Exploring a minibinder against a Streptomyces STAS domain

The starting design is a 67-residue minibinder with two helices and three strands, modelled against a STAS domain-containing protein from Streptomyces. Its first strand lies along a target strand, and the face of its sheet covers a target helix.

Target sequence: MSDLRLSSSPPQEAGLEVAVAPGPRSGTVQVVVSGEIDLDNAVFLRRVLLTALVSHRGTLLVDLDRVAFCDCAGLNTLLAARCAALRAGRGLRITAAGRRVERLLDLTGTRSLFM

Starting binder: MSIEEIRKYFRERGVDNVNIIENEDGDSYTLILRKGRKVLQKTIPVEIDREEFEKKAEEFIEELRSL

Backbone model:
């Protein structure tokens, strides 16, 4: 009789996690996003991207491979962050994306903006 | 306090997301905190002791809730 269950999962994430680190090349910043991007957390993601842009002074390399859901609020956040990065003489690239994000980029015709 | 201890402290107290970015000067962290659609950004020293951190964190949580 032993139910060894790990019940101490991390505090509930609102479906989103974002990690920021120096990129693989000088002048880049790696941003890894996992979970779901929606209206509830899009402002948070925008704030993280803008802060990473300033703090690390580099082109944002955004990895969305672990993002299972992204709606128009998420896309607008990425577009706004790209605009800010370009204004600062940098850029924003999506370096990887899962199927849901790829479909959104295709449907909206925005994929080439993040290449 | 370590970055993970800071993150855990806020997460355990109802903050939905915590992102911690070490600033260029190496002397401070920028904290980005979310509760629902509310977002609060603050700076704390890297070498903050636990008692001072807890006092500031409670102030930040209260401010976040009041937005």
């Amino acid at each position: 009789m032993s139910d060894l269950r790990l019940s101490s999962s991390p505090p509930q994430e609102a479906g989103l996690e974002v990690a920021v680190a120096p990129g693989p090349r000088s002048g880049t910043v790696q941003v890894v996003v996992s979970g779901e991007i929606d209206l509830d957390n899009a402002v948070f993601l925008r704030r993280v991207l803008l802060t990473a842009l300033v703090s690390h002074r580099g082109t944002l390399l955004v990895d969305l491979d672990r993002v299972a859901f992204c709606d128009c609020a998420g896309l607008n956040t990425l577009l706004a962050a790209r605009c800010a990065a370009l204004r600062a003489g940098r850029g924003l690239r999506i370096t990887a994306a899962g199927r849901r994000v790829e479909r959104l980029l295709d449907l909206t015709g925005t994929r080439s903006l993040f290449m | 306090m370590s970055i993970e201890e800071i993150r855990k402290y806020f997460r355990e107290r109802g903050v939905d997301n915590v992102n911690i970015i070490e600033n260029e000067d190496g002397d401070s962290y920028t904290l980005i905190l979310r509760k629902g659609r509310k977002v609060l950004q603050k700076t704390i020293p890297v070498e903050i002791d636990r008692e001072e951190f807890e006092k500031k964190a409670e102030e930040f949580i209260e401010e976040l809730r009041s937005l």

At the centre, binder Ile32 rests against Phe44, Arg47, Val48 and Thr51 of that helix. Binder Asn17 and Asn19 hydrogen-bond to the target strand's backbone, while binder Glu24 and Arg37 form salt bridges with target Arg57 and Asp40.

All structures and outcomes here come from comparing computer predictions, with nothing measured. Each mutant is built on and compared with the running best, initially the starting design.

Arg11Lys, in the binder's first helix, is predicted to be harmless. Arginine only grazes target Glu13 and lysine finds no lasting partner, so there seems little to lose. The starting design stays.

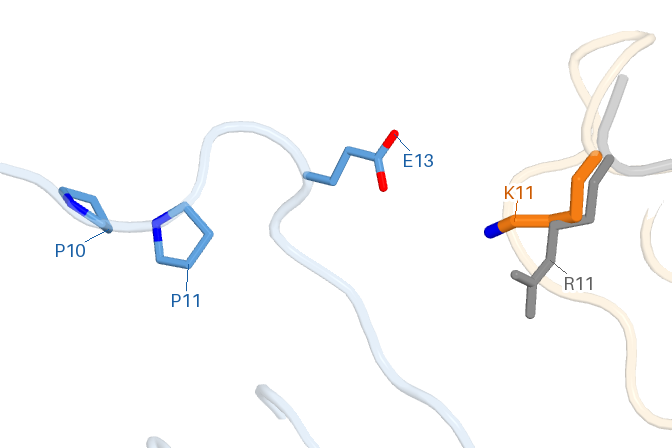
Arg11Lys near target Pro10, Pro11 and Glu13, with the old side chain gray, the new one orange and target residues blue. In every panel, a dashed line is a polar contact in that particular model; a bond that most other predictions lack is treated as absent in the text.

Arg11His with Asn17Val gives much lower predicted affinity and is dropped. The mutant cannot be placed reliably on the target, so its contacts are unknown. Valine lacks the polar side chain of Asn17, which bonds to the backbone of target Leu16, but either substitution could be responsible.

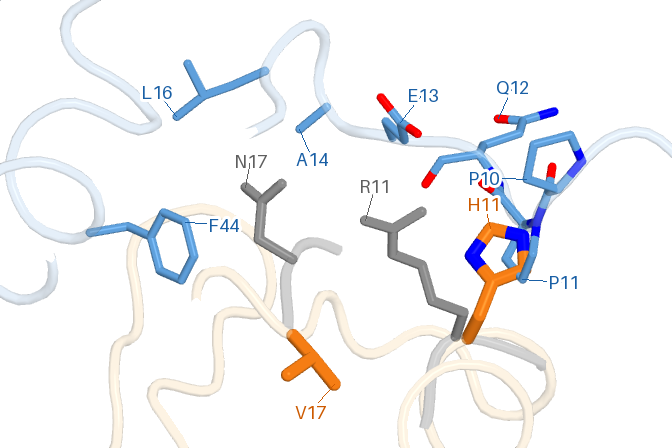
Arg11His and Asn17Val laid onto the earlier pose, near target Glu13, Leu16 and Phe44.

Arg11Lys with Asn17Ser is predicted to be very harmful. Serine keeps the contacts with target Leu16 and Phe44, and lysine gains a salt bridge to target Glu17. The binder shifts, however, and target Arg47 trades its contact with binder Val39 for a hydrogen bond to binder Gln41. These changes do not readily explain so large a loss. The starting design remains.

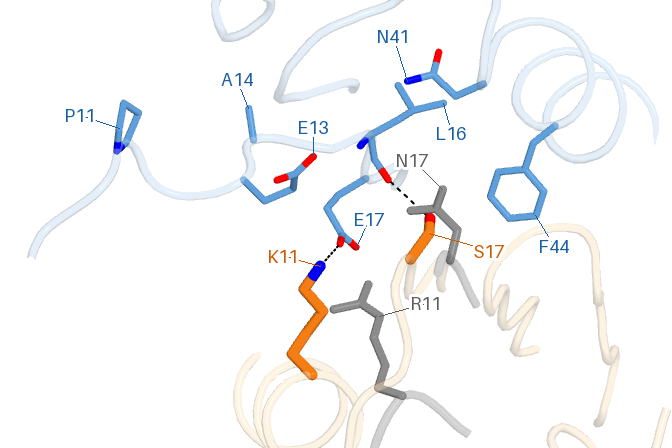
Arg11Lys and Asn17Ser with target Leu16, Glu17 and Phe44.

With Ile32Phe, on the second strand, predicted affinity is far lower, and no dependable binding arrangement emerges. Isoleucine fits among target Phe44, Arg47, Val48 and Thr51, where a rigid aromatic ring probably needs too much room. Ile32 stays.

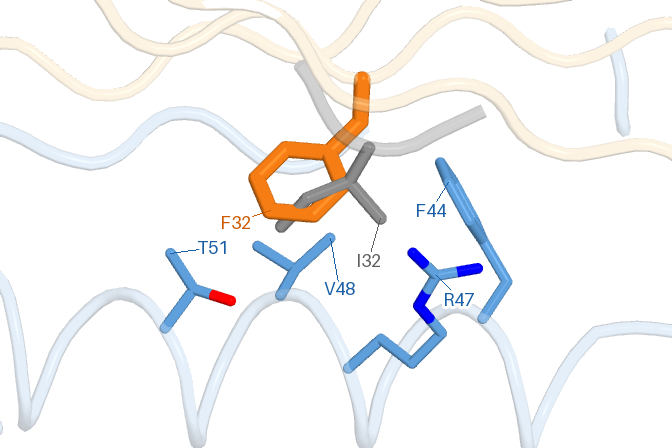
Ile32Phe among target Phe44, Arg47, Val48 and Thr51.

Asn19Ala with Gln41Glu is predicted to be very helpful. On the first strand, alanine gives up a hydrogen bond to the backbone of target Val18 but nestles against that residue, still touching target Phe44 and Val48. On the third strand, glutamate forms a salt bridge with target Arg47, which glutamine hardly reached. The binder shifts, loosening its contacts with target Leu39, Asp40 and Asn41 as its own Arg7 and Arg11 pair with target Glu17. A methyl group in an oily patch and better charge matching could both contribute, though neither substitution is tested alone. This mutant becomes the running best.

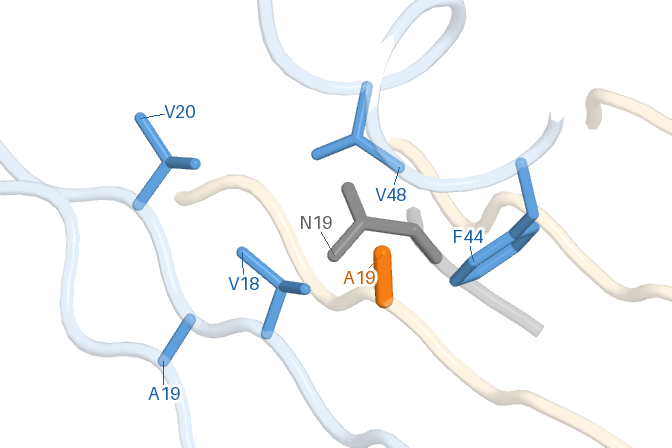
Asn19Ala with target Val18, Phe44 and Val48.

Ala19Ile lowers predicted affinity sharply, so alanine is kept. Isoleucine touches the same target residues, Val18, Phe44 and Val48, but neighbouring binder Ile20 loses its backbone hydrogen bonds to target Val18 and Val20. The larger side chain seems to prop the strands apart: even a hydrophobic patch has limited room for hydrophobic bulk.

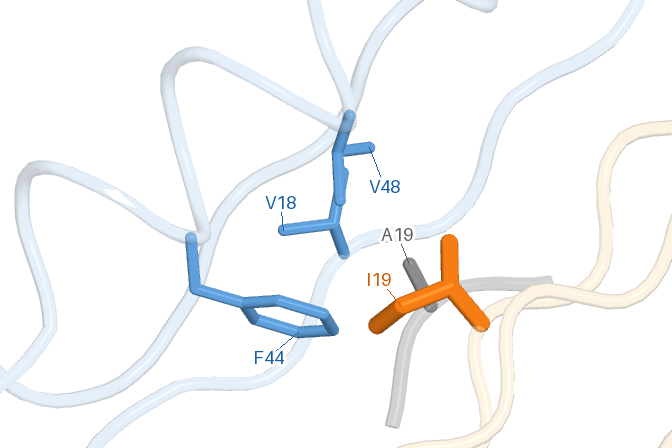
Ala19Ile beside target Val18, Phe44 and Val48.

Asn17Ser, now on its own, is predicted to be helpful and joins the running best. Serine retains the hydrogen bond to the backbone of target Leu16 and the contact with target Phe44, and also settles against Leu16. Binder Val18 gains a backbone bond to that leucine, and binder Arg11 reaches the backbone of target Ala14. A shorter polar side chain may let the strands close up. The same substitution fared badly alongside Arg11Lys in the starting design, so its value appears to depend on context.

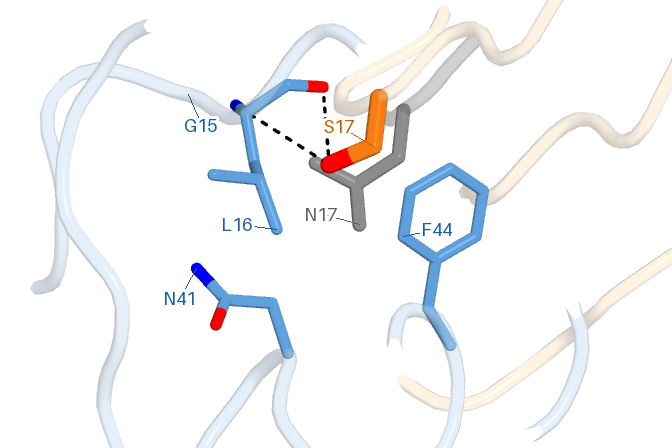
Asn17Ser with target Gly15, Leu16, Asn41 and Phe44.

Ile32Val leaves predicted affinity about level and is not adopted. One carbon smaller, valine still meets target Phe44 and Val48 but no longer reaches Arg47 or Thr51. This suggests that the hydrophobic pair matters most here.

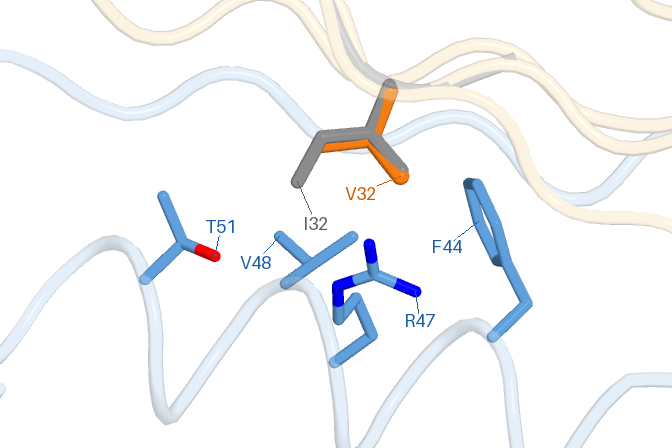
Ile32Val facing target Phe44, Arg47, Val48 and Thr51.

Ile32Tyr with Val39Tyr is predicted to be harmful and is set aside. Binder Tyr32 gains a hydrogen bond to target Thr51 but leaves target Arg47. Binder Tyr39, on the third strand, bonds to that arginine but loses valine's contact with target Phe44. The salt bridge from binder Glu41 also disappears, so the rings may displace more useful interactions than they add.

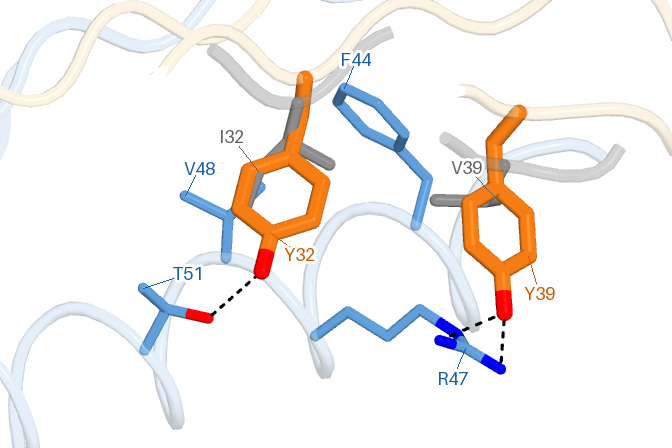
Ile32Tyr and Val39Tyr with target Phe44, Arg47, Val48 and Thr51.

Arg13Asn, in the first helix, is neutral for predicted affinity. Neither side chain keeps in touch with the target, and the running best stands.

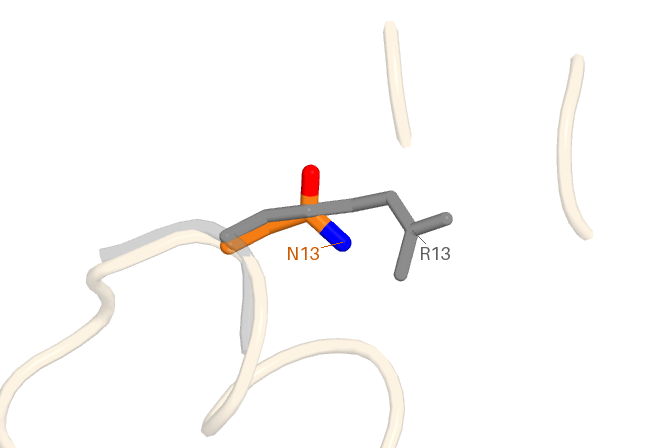
Arg13Asn, with no target residue close enough to draw.

Glu62Lys reverses a charge on the second helix and is predicted to be harmless. Neither residue engages the target, which probably explains the indifference. Glutamate stays.

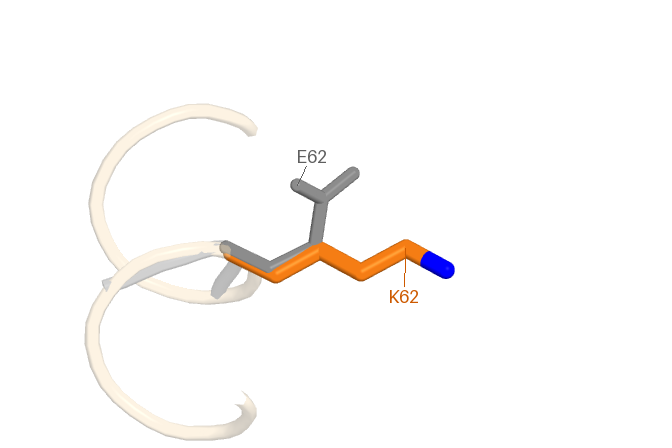
Glu62Lys, with no target residue within drawing range.

For Val18Trp with Ile20Thr, predicted affinity is lower, and neither is carried forward. Both first-strand positions keep their backbone bonds to the target strand, and tryptophan adds contact with target Glu17, but binder Ala19 loses touch with target Phe44. The pair may disturb how the strand sits, though their effects cannot be separated.

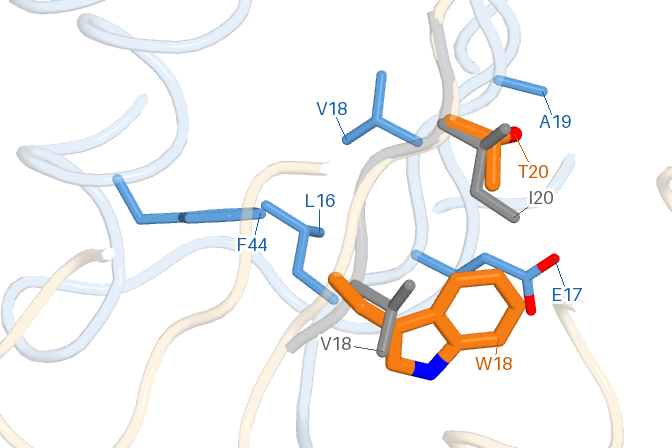
Val18Trp and Ile20Thr beside target Leu16, Glu17, Val18, Ala19 and Phe44.

Glu47Ser, in a binder loop, makes no appreciable difference to predicted affinity. The position has no steady target partner before or after, and the running best is unchanged.

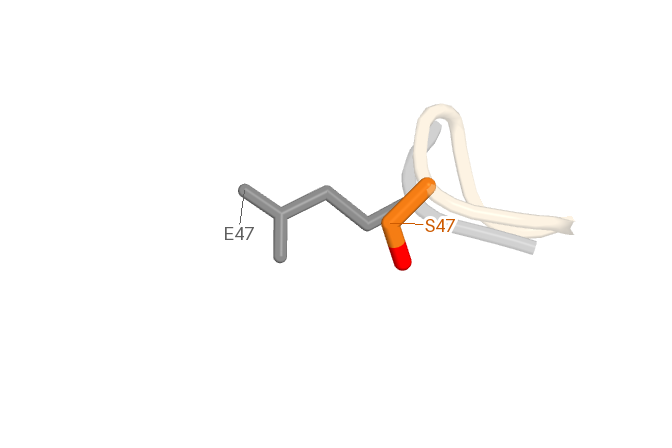
Glu47Ser, with no target residue near enough to show.

Arg11Lys, repeated in the running best, is predicted to be harmless. Lysine preserves the salt bridge to target Glu17 and lies against it, while arginine's bond to target Ala14 is lost, so that bond looks dispensable. Binder Lys11 and Ser17 are tolerated together here, suggesting that their earlier cost depended on the design before Asn19Ala and Gln41Glu. Arginine is retained.

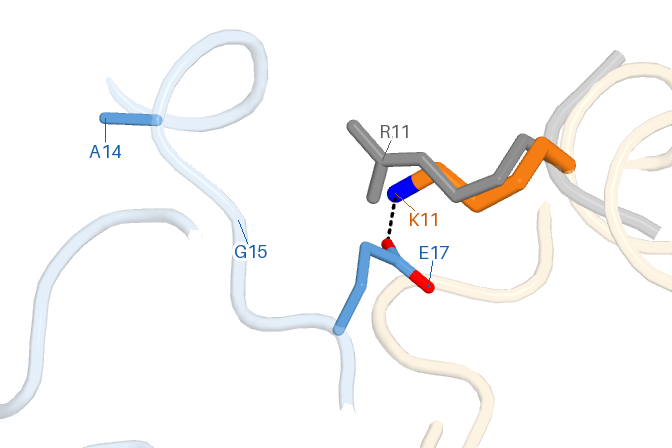
Arg11Lys with target Ala14, Gly15 and Glu17.

Combining Arg11Lys with Thr30Ser leaves predicted affinity much the same. Lysine again pairs with target Glu17. On the second strand, threonine only brushes target Thr51, so serine's lack of contact apparently costs little. Neither is kept.

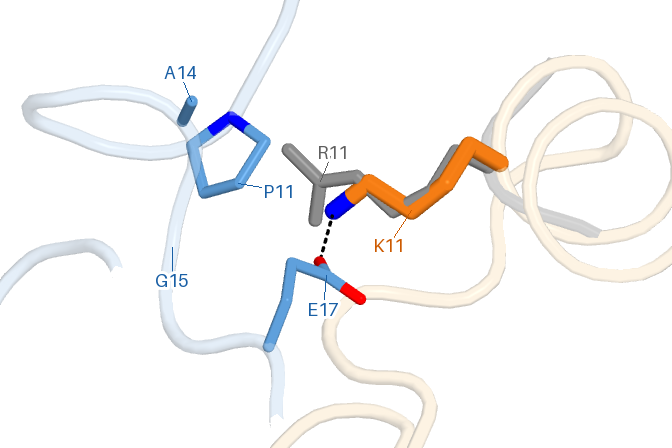
Arg11Lys near target Pro11, Ala14, Gly15 and Glu17.

Arg13Asn with Ile32Val is predicted to be harmless, as each is alone. Binder position 13 stays out of contact, and valine holds target Phe44 and Val48 while letting go of Arg47 and Thr51. The running best stays.

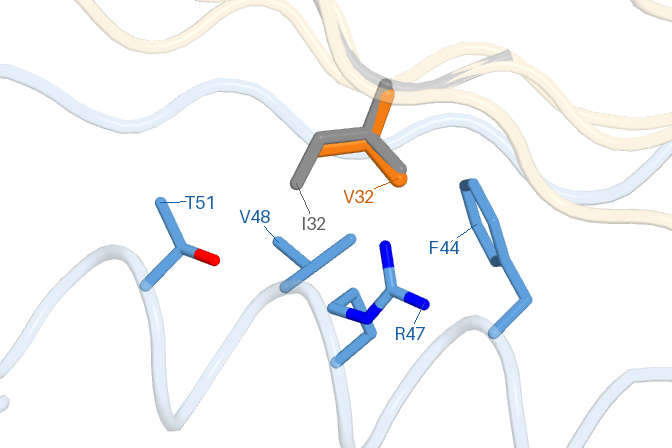
Ile32Val with target Phe44, Arg47, Val48 and Thr51.

The overall best design carries Asn17Ser, Asn19Ala and Gln41Glu. Its interface is confidently modelled, and its predicted affinity is much higher than at the start.

Final binder: MSIEEIRKYFRERGVDSVAIIENEDGDSYTLILRKGRKVLEKTIPVEIDREEFEKKAEEFIEELRSL

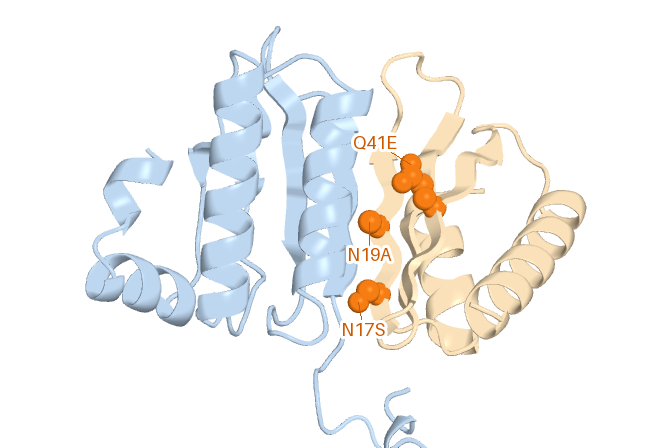
The final complex, with the target pale blue, the binder pale orange and side chains that differ from the start as orange spheres.

Against this target, the predictions favor close strand pairing, with the backbone of binder positions 18, 20 and 22 bonded to target Leu16, Val18 and Val20. Small side chains seem to allow that approach: alanine at binder position 19 and, in this setting, a polar serine at 17. Binder position 32 suits isoleucine or valine against target Phe44 and Val48, flanked by binder Ile21, Arg34 and Val39. Around this core, the favored design matches charges, with binder Glu41 facing target Arg47, and binder Arg7 plus arginine or lysine at 11 facing target Glu17.

The substitutions tried at binder positions 13, 30, 47 and 62 matter little. What the predictions mainly discourage is added bulk within the interface: isoleucine at 19, phenylalanine at 32, tyrosines at 32 and 39 together, or tryptophan at 18 combined with threonine at 20.